Side-chain replacements in a minibinder against ribosomal protein uS15

The target was small ribosomal subunit protein uS15: MYLTSEKKEEIFSKHGKGKNDTGSAEGQIALFTHRIAHLSEHLKTNRKDYNTERSLVMLVGKRRSLLDYLMKKDIIRYRAIVKELGLRK

The starting minibinder was: EEEEEELERFARLIITYVIAKTGALDPADITKEEFEEGAREFAGDDLSEDELERLWRLFRRLQ

Co-folded model of the target and the binder:
């Protein structure tokens, strides 16, 4: 018994309004956190690297926006990614 | 004054570092203890108590 076209349409309707899927949000947050850690370490020894500082501020802001979005959309997934990445409350 | 501008930039850098380390959504939730810990991690032992207090006051003002 194969999956029917009706099952495929059910899956697509759950996908919703053609935006990035939820797996992409957690992945981006993890990527930003990794890059943020890298840039933070660099700035400890290169305090006058204004380009890196600007990049760090940008990445922190982007991660915060995604975390805020996820918190509003699915608090359980928000708490899970915060805990997994070792971020505070 | 040039010294005042550099202190403000240093305070902003420390604030950014603390937010980056903690993942805080609202900088106002950062405690004085967390700020001081982060500042010492970033700047090491070069920070005097007076300088740390000035940086904390600047942090609160930037909120």
């Amino acid at each position: 018994m194969y999956l029917t076209s009706e099952k495929k349409e059910e899956i697509f309707s759950k996908h919703g309004k053609g935006k990035n899927d939820t797996g992409s949000a957690e992945g981006q947050i993890a990527l930003f956190t990794h890059r943020i850690a890298h840039l933070s370490e660099h700035l400890k020894t290169n305090r006058k690297d204004y380009n890196t500082e600007r990049s760090l501020v940008m990445l922190v802001g982007k991660r915060r926006s995604l975390l805020d979005y996820l918190m509003k959309k699915d608090i359980i997934r928000y708490r899970a990614i915060v805990k997994e990445l070792g971020l505070r409350k | 004054e040039e010294e005042e501008e550099e202190l403000e930039r240093f305070a902003r850098l420390i604030i950014t570092y603390v937010i980056a380390k903690t993942g805080a959504l609202d900088p106002a939730d950062i405690t004085k203890e967390e700020f001081e810990e982060g500042a010492r991690e970033f700047a090491g032992d070069d920070l005097s108590e007076d300088e740390l207090e000035r940086l904390w006051r600047l942090f609160r003002r930037l909120q």

All structures described here, and all gains, losses and neutral effects, were computational estimates rather than measurements.

The first variant, L25E/F42I, ranked far worse than the starting design. Binder loop residue L25 had rested against target R64, L67, M71 and Y78, and binder F42, in helix 2, against target L43, K44 and R47. The variant could not be placed reliably, but a carboxylate would plausibly suit the largely nonpolar first patch poorly, and isoleucine might cover less of the second.

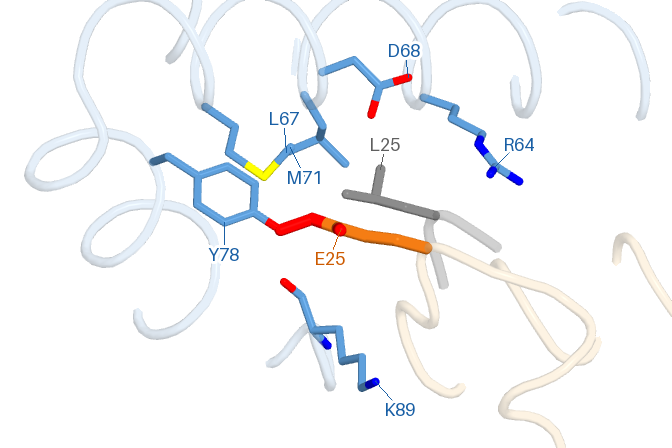
L25E near target R64, L67, M71 and Y78, with the old side chain gray, the new one orange and target residues blue. Only one of the repeated predictions is pictured each time, with dashes for its possible hydrogen bonds; a bond that most other predictions lack is treated as absent in the text.

L13D/Y17E/L25Q was computed to be strongly unfavorable and gave no dependable binding geometry. In binder helix 1, L13 had contacted target E53, while Y17 had lain against target S40 and K44, hydrogen-bonding to the latter. Aspartate may have been repelled by E53, and polar replacements for the other two residues probably sacrificed packing.

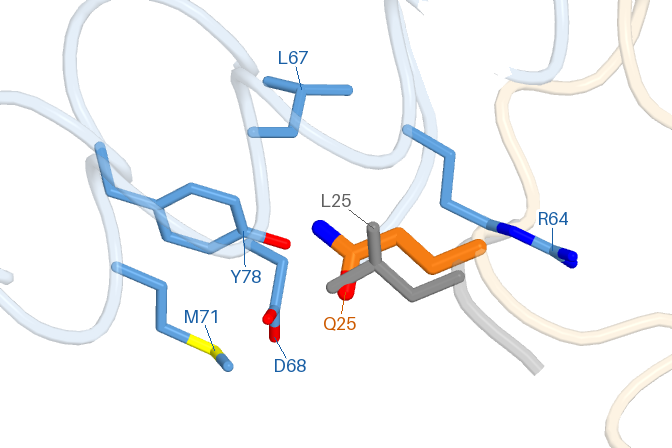
L25Q, with the variant laid onto the earlier pose, near target R64, L67, M71 and Y78.

L13I/K21G/E34Q was expected to reduce affinity. Binder K21 had only grazed target L87, but binder E34, in helix 2, had formed a salt bridge with target R88 that neutral glutamine cannot make. Glycine and β-branched isoleucine might also have weakened helix 1, although the variant's placement was too uncertain to tell.

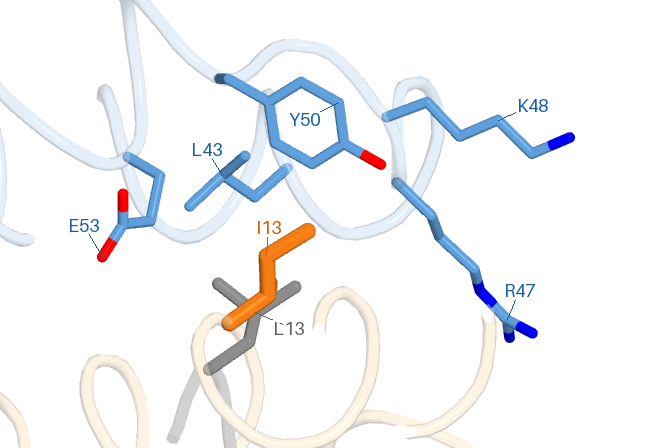
L13I near target L43, R47, Y50 and E53.

T22Y/L25I/A43E ranked below the starting design. Binder position 22, at the end of helix 1, lost its backbone hydrogen bond to target R88, although neighboring G23 gained one. Binder I25 kept target R64 and L67 but exchanged M71 and Y78 for L87 and R88. A new salt bridge from binder E43 to target R47 apparently did not compensate.

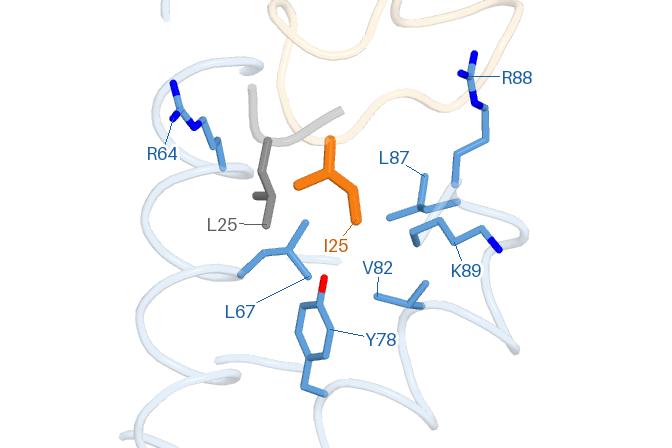
L25I near target R64, L67, L87 and R88.

A large reduction in affinity was expected for F10Y/A20E/T22Y. Binder F10 had leaned on target R47, and the backbones of binder A20 and T22 had hydrogen-bonded to target R63 and R88, respectively. Larger side chains could have obstructed these close approaches by helix 1, but no reliable model of the complex emerged.

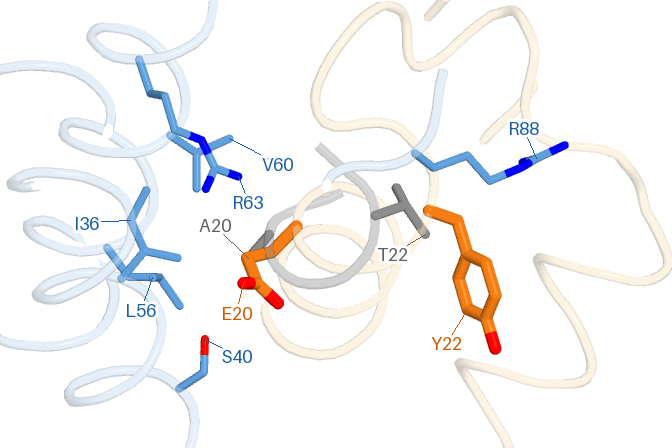
A20E and T22Y near target I36, V60, R63 and R88.

T22S/D29S/L55A ranked better and became the incumbent, the design on which further variants were built. Binder S22 preserved threonine's packing and backbone hydrogen bond with target R88. In the binder loop, S29 kept its backbone bond to R88 and added another hydrogen bond, while position 55, in helix 3, had no persistent target contact. Small polar residues may suit the surroundings of R88, though no replacement was tested alone.

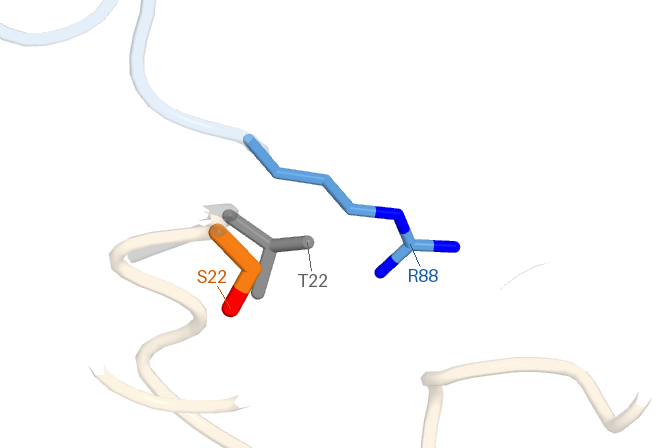
T22S beside target R88.

Against this incumbent, G23D/D46G/R54E was computed to be unfavorable. Binder loop residue D23 made hydrogen bonds to the target backbone at L87, R88 and K89, but binder S22 lost its backbone bond to R88. D46G removed packing and a salt bridge with target R47, and binder position 54 remained outside the interface. The losses may have outweighed the new bonds.

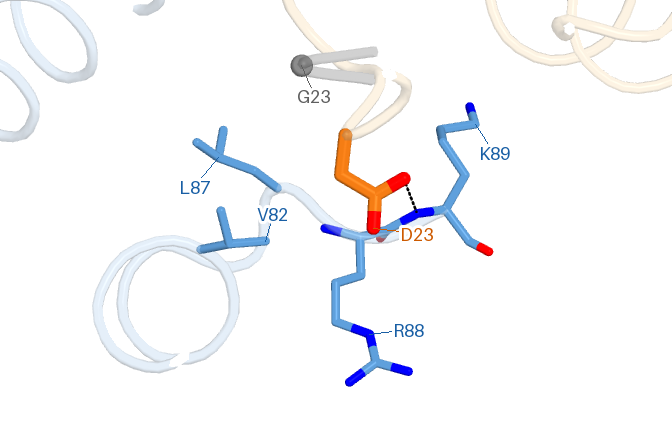
G23D, with the old binder laid onto the new pose, near target L87, R88 and K89.

Y17G/P27Q ranked much worse. Binder Q27 touched target R64 as proline had, whereas G17 gave up the ring's contacts with target S40 and K44. Binder F42 also lost contact with target L43. Removing a large interface side chain while making helix 1 more flexible was the likeliest explanation.

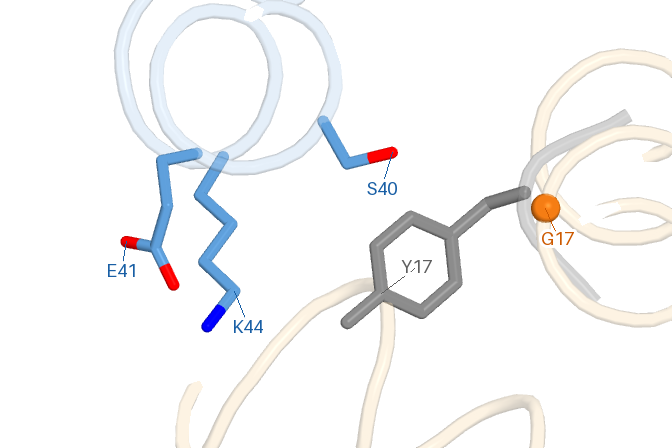
Y17G near target S40, E41 and K44.

T16L/E34D was expected to enhance affinity and was carried forward. Binder L16, in helix 1, met target L56 and V57 as threonine had, and binder D34 retained the salt bridge to target R88. Leucine probably matched that aliphatic surface better than a hydroxyl-bearing side chain. Elsewhere, binder K21 gained a salt bridge to target E41, and the binder's own E41 gained a backbone hydrogen bond to target K44.

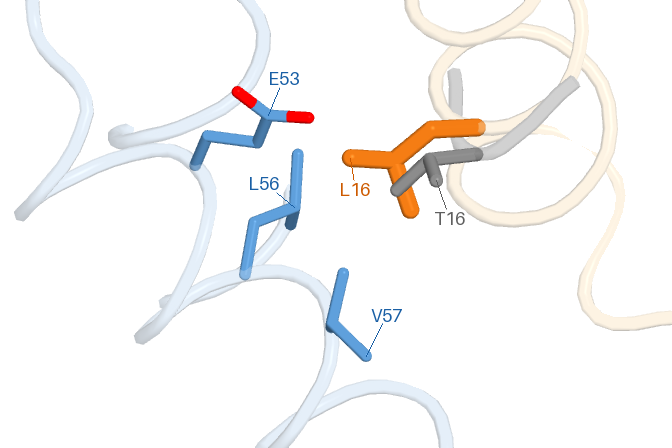
T16L near target E53, L56 and V57.

K32R/D34E left the ranking essentially unchanged and was not adopted. Binder position 32 made no lasting target contact, and either acid at binder position 34 paired with target R88. The acid's length therefore seemed unimportant, pointing indirectly to L16 as the source of the preceding gain.

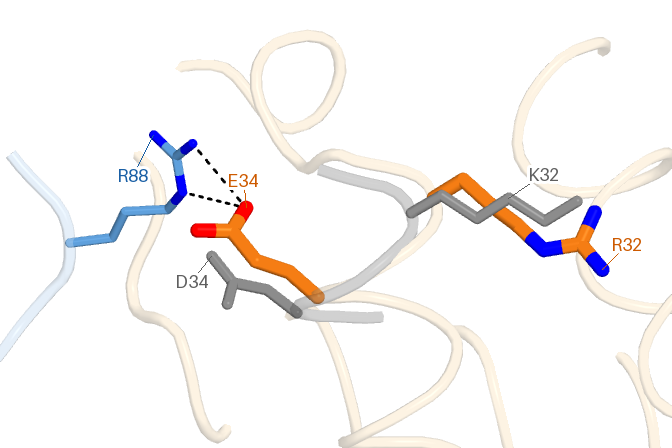
D34E and K32R shown with target R88.

R9A/L16T ranked worse than the incumbent. Binder R9, in helix 1, had hydrogen-bonded to the backbone of target R47, lain against Y50 and formed a salt bridge with E53; alanine merely brushed Y50. Binder T16 still reached target L56 and V57, but offered less nonpolar surface. Either replacement could have contributed.

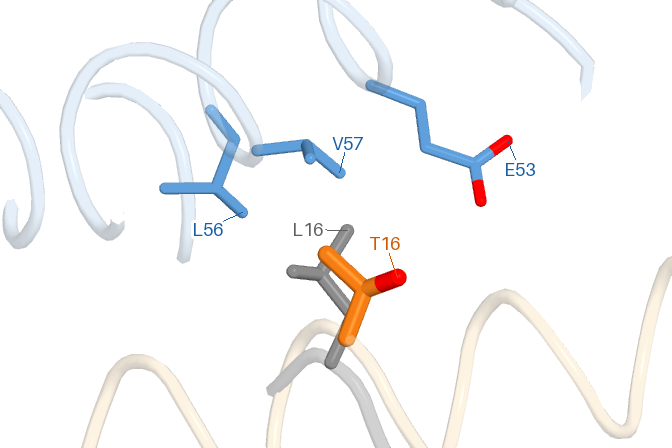
L16T near target E53, L56 and V57.

E1S/F10Q/E41D was computed to be favorable and became the incumbent. Binder D41, in helix 2, kept the backbone hydrogen bond to target K44 and added a salt bridge to it, despite remaining near the like-charged target E41. Binder Q10 largely relinquished target R47, which binder F42 now contacted, and position 1 stayed uninvolved. The new charge pair was a plausible cause, but was not isolated.

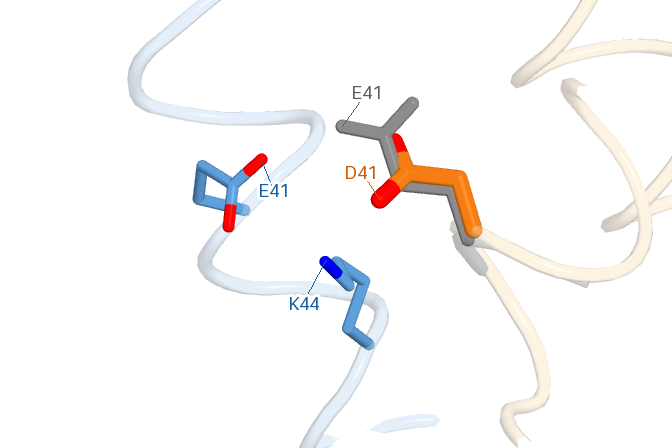
Binder E41D near target E41 and K44.

Y17L/A20I/D41F was expected to reduce affinity sharply. Binder L17 retained target S40 but lost K44, and binder F41 touched K44 without the former salt bridge or hydrogen bond. Binder I20 gained nonpolar contacts with target I36, L56 and V60 but lost the backbone bond to R63. Added hydrophobic packing apparently could not replace these interactions.

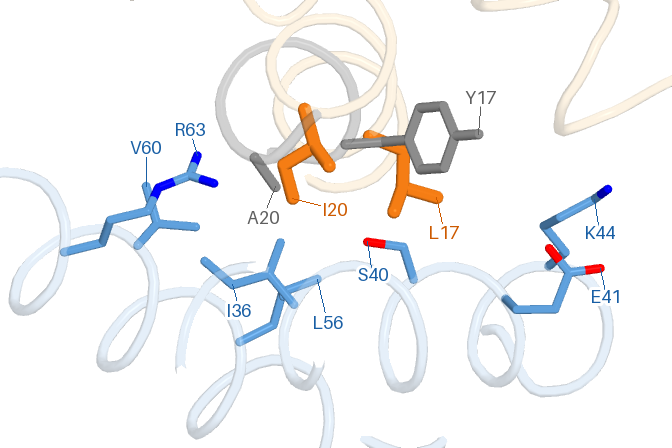
A20I and Y17L near target I36, S40, K44, L56, V60 and R63.

A worse ranking followed Y17F/S22K/T31I. Binder F17 preserved the ring contacts with target S40 and K44, but binder K22 lost the backbone bond to target R88, and loop residue I31 lost threonine's marginal contact with it. Binder L25 also withdrew from target D68 and M71. A long, positive side chain near target R88 and K89 may have disturbed the adjoining binder loop.

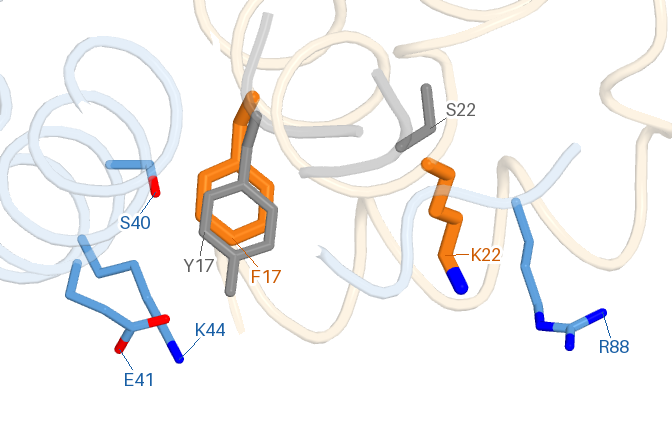
Y17F and S22K near target S40, K44 and R88.

S1H/L16T/D34E was computed to be highly unfavorable. Binder H1 had no stable target contact, T16 still met target L56 and V57, and binder E34 still paired with target R88. Target R64 lost packing with binder L25 and gained it with P27. The result again suggested a preference for leucine at position 16, although the contacts did not explain its size.

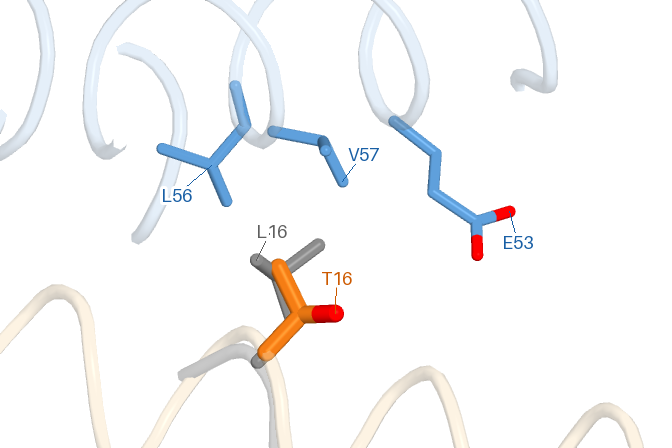
L16T shown with target E53, L56 and V57.

I19W/G23V/F42D ranked far worse, and the binder shifted on the target. Binder W19 engaged target V60 and R63, and binder V23 reached target L67, V82, L87 and K89, where the earlier residues had made only light contacts. Binder D42, however, abandoned the aromatic packing against target L43, K44 and R47 and formed a salt bridge with R88. Loss of that anchor, or the added bulk, may have driven the shift.

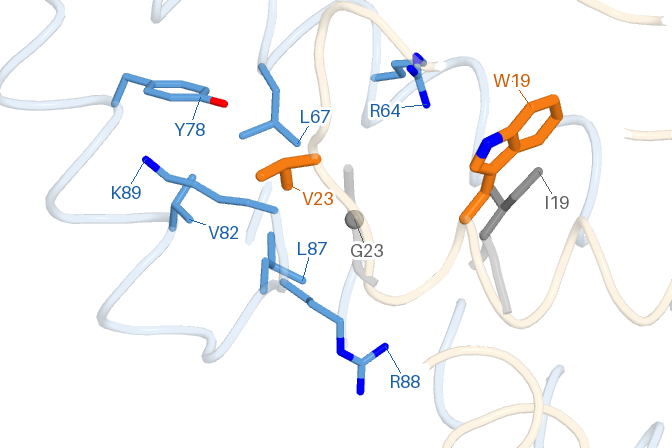
G23V and I19W shown with target L67, V82, L87, R88 and K89.

For R9Y/D41W, affinity was expected to fall substantially. Binder Y9 kept the hydrogen bond to the target R47 backbone and contacted Y50 and E53, while binder W41 lay against target E41 and K44. The salt bridges to target E53 and K44 disappeared, as did that between binder K21 and target E41. These sites seemed to favor complementary charge over aromatic bulk.

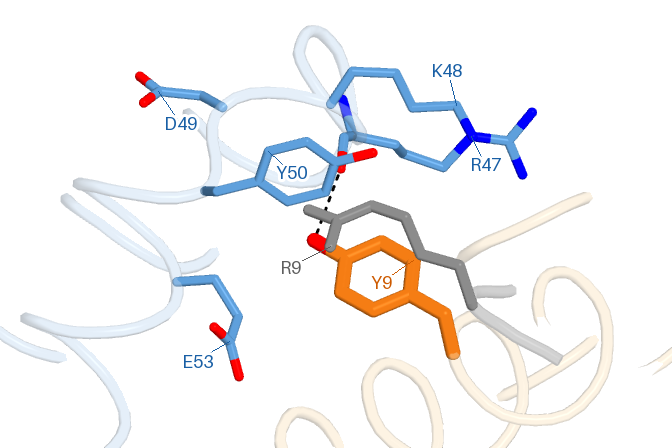
R9Y near target R47, Y50 and E53.

The best design overall combined T22S/D29S/L55A, T16L/E34D and E1S/F10Q/E41D, ranked far better than the start and had a confidently predicted interface. Its sequence was: SEEEEELERQARLIILYVIAKSGALDPASITKEDFEEGARDFAGDDLSEDELERAWRLFRRLQ

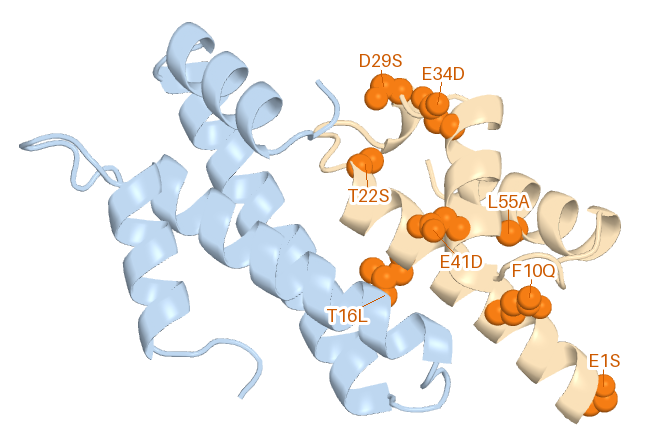
The final complex, with the target pale blue, the binder pale orange and side chains that differ from the start as orange spheres.

Taken together, the predictions favored nonpolar anchors flanked by matched charges, although every variant carried several replacements and individual preferences remained inferences. The binder's anchors were leucine at 13 against target R47 and E53, leucine at 16 against L56 and V57, an aromatic ring at 17 against S40 and K44, leucine at 25 against the patch around L67, M71 and Y78, and phenylalanine at 42 against L43, K44 and R47. The favored charge pairs joined binder R9 to target E53, binder K21 to target E41, binder D41 to target K44, and either acid at binder position 34 to target R88.

The predictions also favored small residues at binder positions 20, 22, 23 and 29, where the backbone approached target R63 and R88. They disfavored variants that made the anchors polar or removed them, enlarged positions 20, 22 or 23, or traded salt bridges for aromatic packing, even when new contacts appeared.